Edits to a minibinder against a glycerol-3-phosphate responsive antiterminator

The binder covers a largely hydrophobic surface of strands and loops, rimmed by charged and polar residues, on the mRNA-binding glycerol-3-phosphate responsive antiterminator from Thermotogota. All structures and outcomes here are computed rather than measured, and real binding may differ.

Target sequence: MLKGIIAALWNRKERPESVVPETVFFLNGGLFEIQERIDRFKAAGKKVFVDIDFVSGLSGDEDSVLYLKKSGVDGIITAKLRIFKQAVNAGMHQSLLRFFVLDSRAVEKGIQTIVSNGVRNIEILPGIVAAKVAPKIRVHAPETTIVAAGLIDSVEEIEMLKNHVDGVSTSSTALWTYRW

Starting binder, 69 residues: QKILTDPKVVKKIFKKAIDRLEKISEKDEISKIILKVLRRYKKQLSKNPDDGKAYELSFIASAFLDSLD

A model of the two together, with the target as the first chain:
């Protein structure tokens, strides 16, 4: 179960020994470095998730999913339901379906998708809005893990979120030591 | 999809989202909150944020466009 502070890695040059959280999200990447990067973080004992929508050189299709499964990641992150389902079917059960929330209709459609497809893990963007949205999701999908992501960069924001979500993804290194 | 790196493009995407929400936010509690958040993001991008914050703002804009597909 994804819980607590997750390191959102954007630089592509982060070293595992500099990353405090046990779980990392690669926000980007390129085909030529991604395997070696995954190997380094896994060897350091990290759980690794890759945002498959934003890896340069991967088309985000079924072959991209199977490639990442073979690479040893703990899961993927994607906004695309079809790709999410393929990742889960390939055995990456902790993979996250991303929801970008703009209005109540997006929340309602998101809940329908979660329930209809048995979605177990989600990422909500914009992150700070998850404090308002997560309670609405929990009414209908109480067992679904909720991670808030996207520009969460203060302790105050984490405090607002932690009673409503299971995890927070942040690139702010000062927050990586926050005790959930 | 690719993460958008041009701050002017990223600001345009936030403006597009804001304009869409301004038409409906009076009747939607979630949209009101999102509108305030997106206005804050656009403002932060204009203040020459550090590289990590700039990247996350670019990521949010890119994720928004990706969600429209």

Binder helix 3 lies across target W10, F54, F100 and L151, while helix 2 covers the stretch around target P126. Helix 1 and the following loop meet target L102 to S104. Each round edits the best binder so far, called the reference, and every edited position belongs to the binder.

Round 1. The edits are I3->W and R40->L. I3, in the N-terminal loop, packs against target F54, and R40, in helix 2, forms a salt bridge with target E157. Predicted binding worsens sharply. Neither new residue keeps a steady contact, and binder Q1 loses its backbone hydrogen bond to target D53. Tryptophan may be too bulky here and leucine cannot pair with a carboxylate, but their shares of the loss cannot be separated.

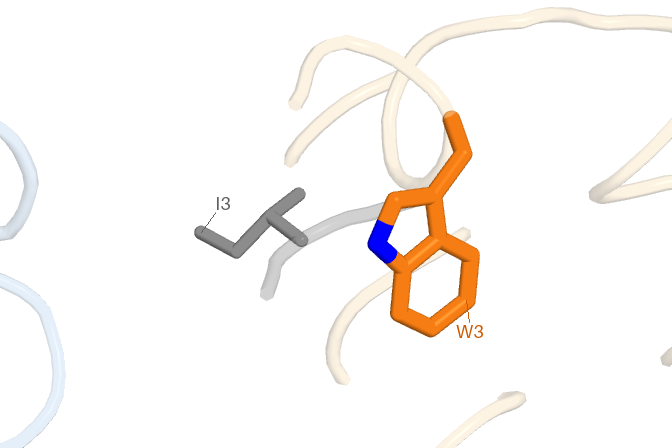
I3->W, with the old binder laid onto the new pose and no target residue near enough to draw; close-ups show old side chains in gray, new ones in orange and target residues in blue. The close-ups each come from a single predicted structure, whose polar contacts are dashed; the discussion ignores those that don't recur across predictions.

Round 2. E29->D shortens an acidic side chain in helix 2 that has no steady contact with the target. Relative to the reference, the edit makes a better predicted binder. D29 has no steady partner either, so the contacts do not explain the gain. Aspartate often suits the first turn of a helix and may help locally. This variant becomes the reference.

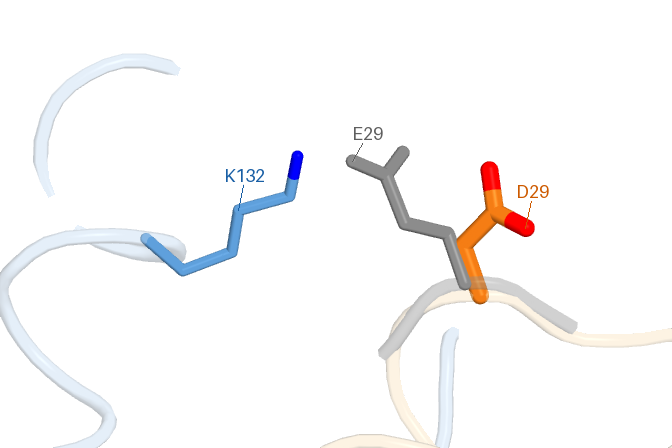
E29->D, shown with target K132.

Round 3. Y55->F removes the hydroxyl from a helix 3 residue that packs against target W10 and N28 and hydrogen bonds to N28. The computed call is no appreciable difference. F55 loses the hydrogen bond but keeps both packing partners and adds target L27, suggesting that the ring does most of the work. The reference keeps Y55.

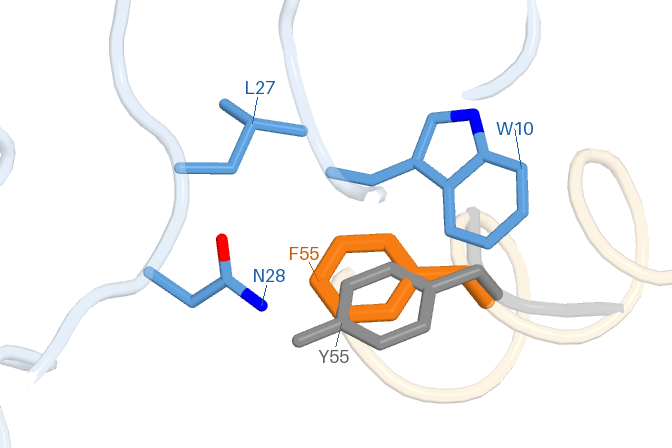
Y55->F, shown with target W10, L27 and N28.

Round 4. F59->L replaces a helix 3 ring that rests on target L27, F54 and L125. Predicted binding is down. L59 still meets L27 and F54 but no longer reaches L125, and the neighboring binder I60 loses target F100. Leucine probably fills this hydrophobic hollow less completely than a ring does. F59 stays.

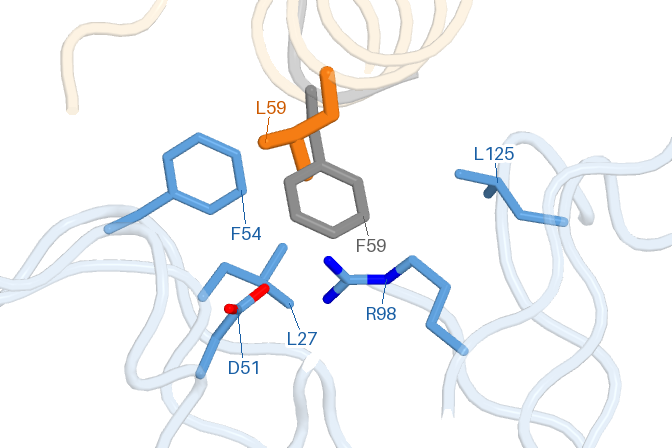
F59->L, shown with target L27, D51, F54, R98 and L125.

Round 5. D28->Q and S31->M are made together. D28, in the loop before helix 2, packs against target D103 and S104 and hydrogen bonds to the side chain and backbone of S104, despite lying near the like charge of D103. S31, in helix 2, only grazes target L102 and D103. The modelled effect on binding is strongly detrimental. Q28 keeps the hydrogen bonds and M31 packs against D103, but the binder shifts, and its I3, L21 and I24 lose their target contacts. The longer side chains may crowd this corner, outweighing any relief of charge repulsion, though neither is tested alone. Both edits are dropped.

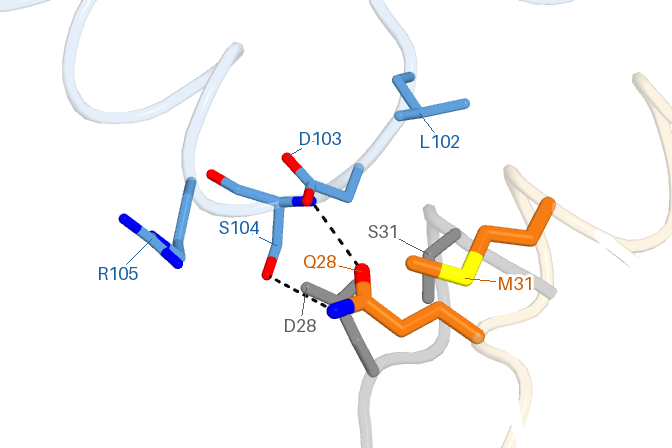
D28->Q and S31->M, shown with target L102, D103, S104 and R105.

Round 6. I3->V trims a carbon from the loop residue that packs against target F54. The variant's predicted affinity falls far below that of the reference. V3 makes no steady contact, and further away binder E56 loses its hydrogen bond to the backbone of target S171. Since tryptophan also loses F54, this position seems to depend on a particular fit as well as on hydrophobicity. I3 is retained.

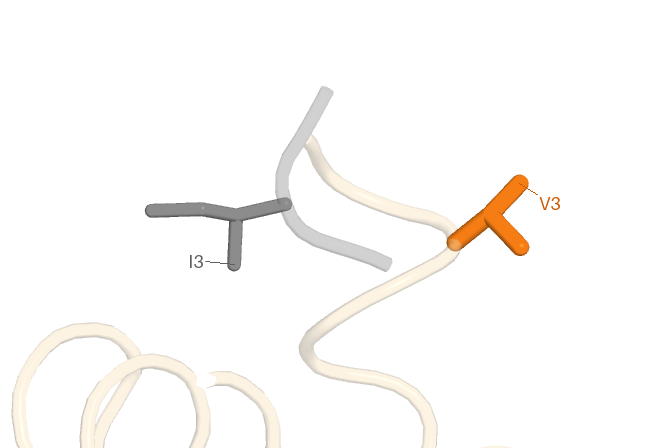
I3->V, with the old binder laid onto the new pose and no target residue near enough to draw.

Round 7. I34->L changes the branching of a helix 2 residue nestled among target V101, L102, P126 and V129. Binding is predicted to worsen greatly. L34 keeps the other partners but loses V101, while binder I24 and I30 lose target D103 and K136, respectively. The two side chains have the same volume, so shape is the likely cause. The reference is unchanged.

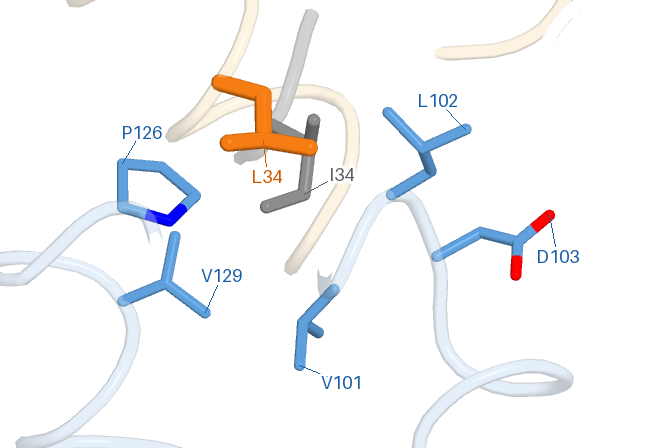
I34->L, shown with target V101, L102, D103, P126 and V129.

Round 8. R20->I is combined with Y55->F. R20, in helix 1, brushes target L102, and Y55 packs against target W10 and N28 with a hydrogen bond to the latter. The pair makes a poorer predicted binder than the reference. I20 has no steady contact, while F55 packs as in round 3. Because Y55->F alone is neutral, R20->I is the likelier cause, perhaps because isoleucine is shorter and less suited to an exposed helical site. Neither edit is kept.

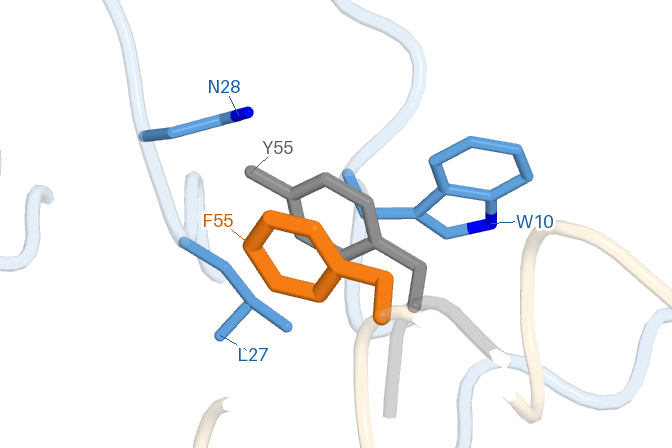
Y55->F, shown with target W10, L27 and N28.

Round 9. I3->V is paired with S25->A. I3 leans on target F54, whereas S25, in the loop after helix 1, has no steady target contact. The computed call is much worse. V3 again loses F54, and A25 gains no partner. I3->V alone causes a large loss, so this round shows little about S25->A beyond its failure to compensate. The reference stands.

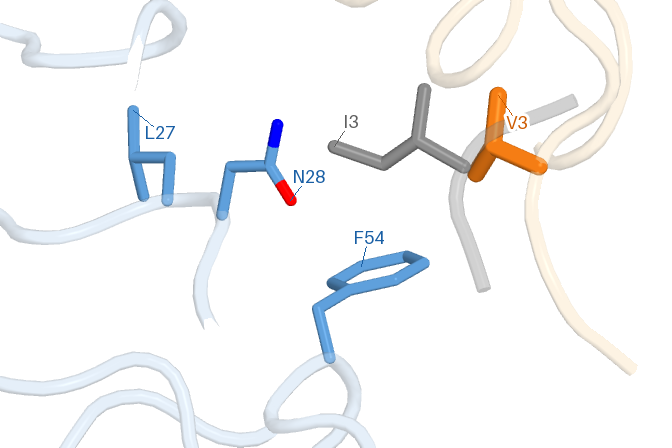
I3->V, shown with target L27, N28 and F54.

Round 10. The edits are E22->K, a charge reversal at a helix 1 position with no steady target contact, and S31->T, at the serine lightly touching target L102 and D103. Predicted binding is down steeply. K22 finds no partner. T31 hydrogen bonds to the backbone of L102, but the binder moves and its I3 and I24 lose their contacts. Both rounds that enlarge S31 shift the pose, which hints at limited room, although each includes a second edit. The pair is discarded.

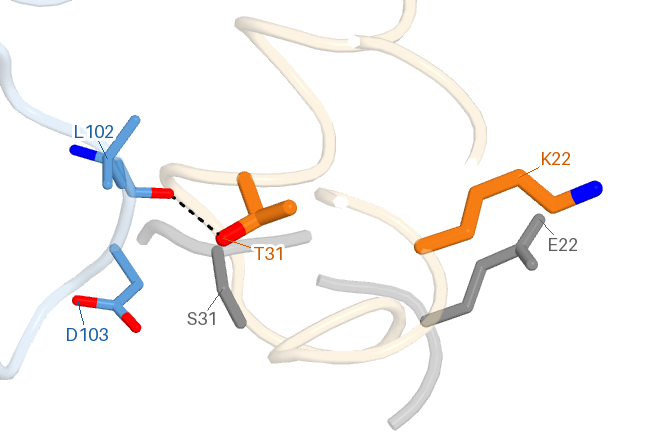
S31->T and E22->K, shown with target L102 and D103.

Round 11. Q1->S and L21->A each shorten a side chain. In the reference, the N-terminal Q1 has only glancing contact with target D53, F54, V55 and L58, and L21, in helix 1, packs against target L102. The modelled effect on binding is favorable. S1 forms a backbone-to-backbone hydrogen bond with D53 and packs against F54, which binder D66 now also meets. A21 just skims L102, but binder R20 now packs there. Smaller residues may let both regions settle closer, though neither edit can be credited alone. Both enter the new reference.

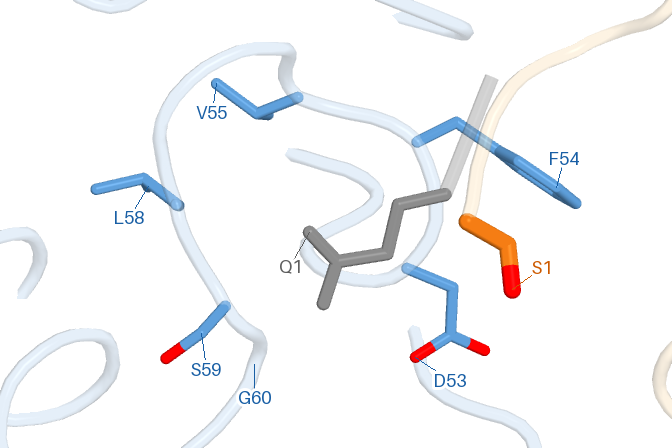
Q1->S, shown with target D53, F54, V55, L58, S59 and G60.

Round 12. Y41->E puts a carboxylate in place of a helix 2 ring that packs against target P126 and L151. Predicted affinity declines markedly relative to the reference. E41 keeps L151, loses P126 and lies near the like charge of target D153. Lost hydrophobic cover and charge repulsion probably both contribute. Y41 remains.

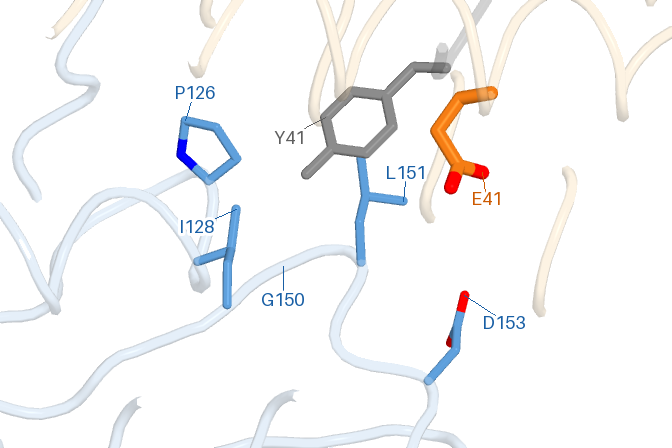
Y41->E, shown with target P126, I128, G150, L151 and D153.

Round 13. D51->E lengthens the helix 3 residue that packs against target W10. Predicted binding holds. E51 makes the same contact with the same charge, so the site appears to tolerate the extra methylene. The reference keeps D51.

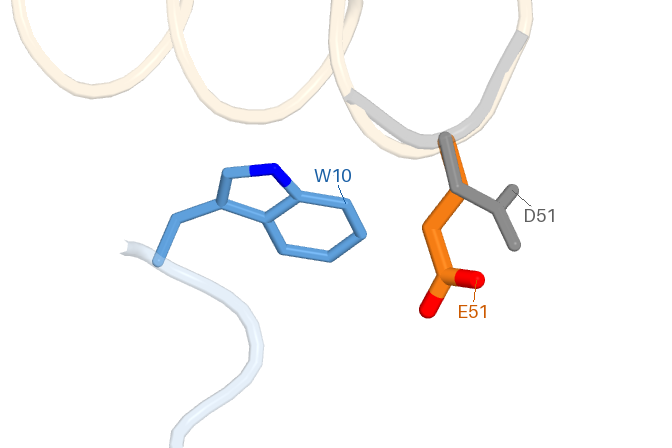
Binder D51->E, shown with target W10.

Round 14. F59->Y adds a hydroxyl to the ring lying on target L27, F54 and L125. The result is a predicted binder about equivalent to the reference. Y59 keeps that packing and hydrogen bonds to target D51 and E123, while binder A63 loses target F100. The new bonds may only repay the cost of stripping water from polar groups. Together with round 4, this points to the ring as the useful feature. F59 is retained.

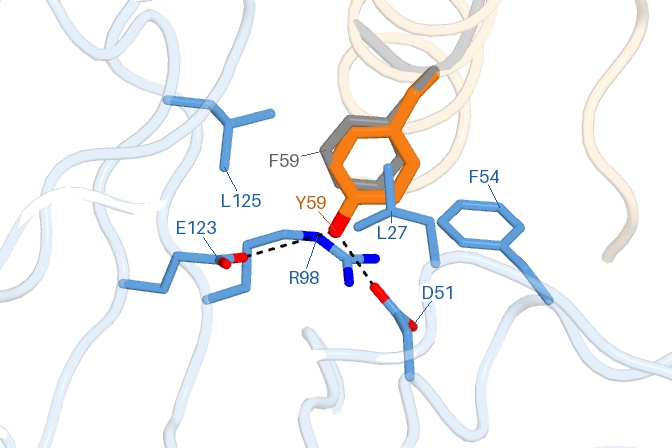
F59->Y, shown with target L27, D51, F54, R98, E123 and L125.

Round 15. A21->V enlarges the helix 1 residue that skims target L102. The computed call is far worse. V21 has no steady contact, binder R20 and I24 lose target L102 and D103, and binder S1 loses its hydrogen bond to target D53. Size alone is an unlikely explanation, since the larger leucine packs here in earlier references. Valine's branching next to the backbone may instead disturb the helix. A21 stays.

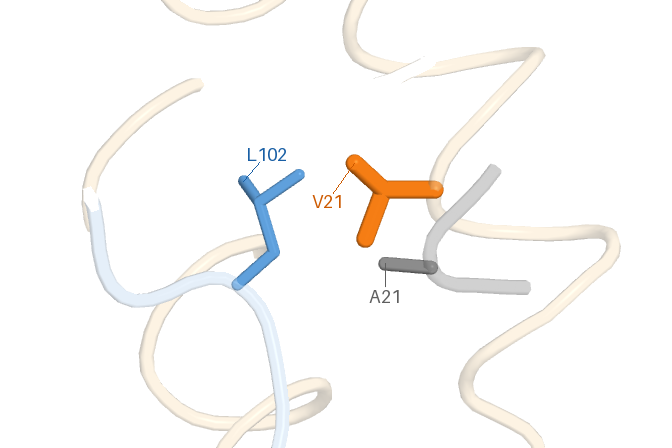
A21->V, shown with target L102.

The best design overall is that of round 11, carrying Q1->S, L21->A and E29->D. It is predicted to bind better than the start, with a confidently modelled interface.

Final binder: SKILTDPKVVKKIFKKAIDRAEKISEKDDISKIILKVLRRYKKQLSKNPDDGKAYELSFIASAFLDSLD

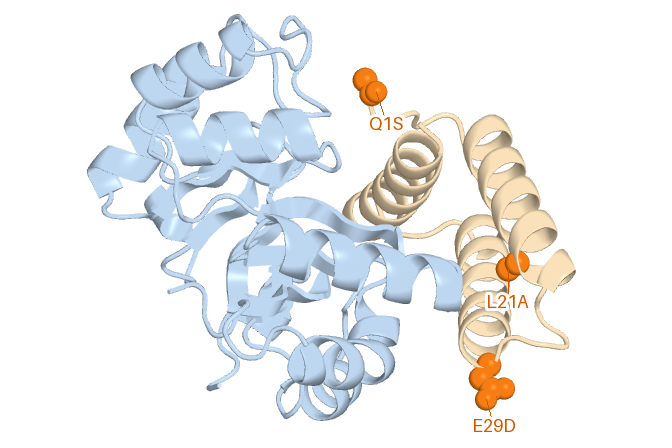
The final complex, with the target in pale blue, the binder in pale orange and side chains that differ from the start as orange spheres.

For this target, the predictions favor closely fitted hydrophobic side chains: isoleucine at binder position 3 against target F54, and isoleucine at 34 against target V101, L102, P126 and V129. They favor rings at binder 41, over target P126 and L151, and at 59, over target L27, F54 and L125. Phenylalanine and tyrosine serve about equally at 55 and 59, as do aspartate and glutamate at 51. Aspartate is preferred at binder 29, and serine at 1 together with alanine at 21.

The modelled interface also uses polar links from binder D28 to target S104, R40 to target E157, K53 to target D153, and E56 to target L151 and S171, although none is tested in isolation. The predictions argue against valine at binder 3 or 21, leucine at 34 or 59, and an acid at 41 beside target D153. Less certainly, they disfavor isoleucine at binder 20 and extra bulk around 28 and 31.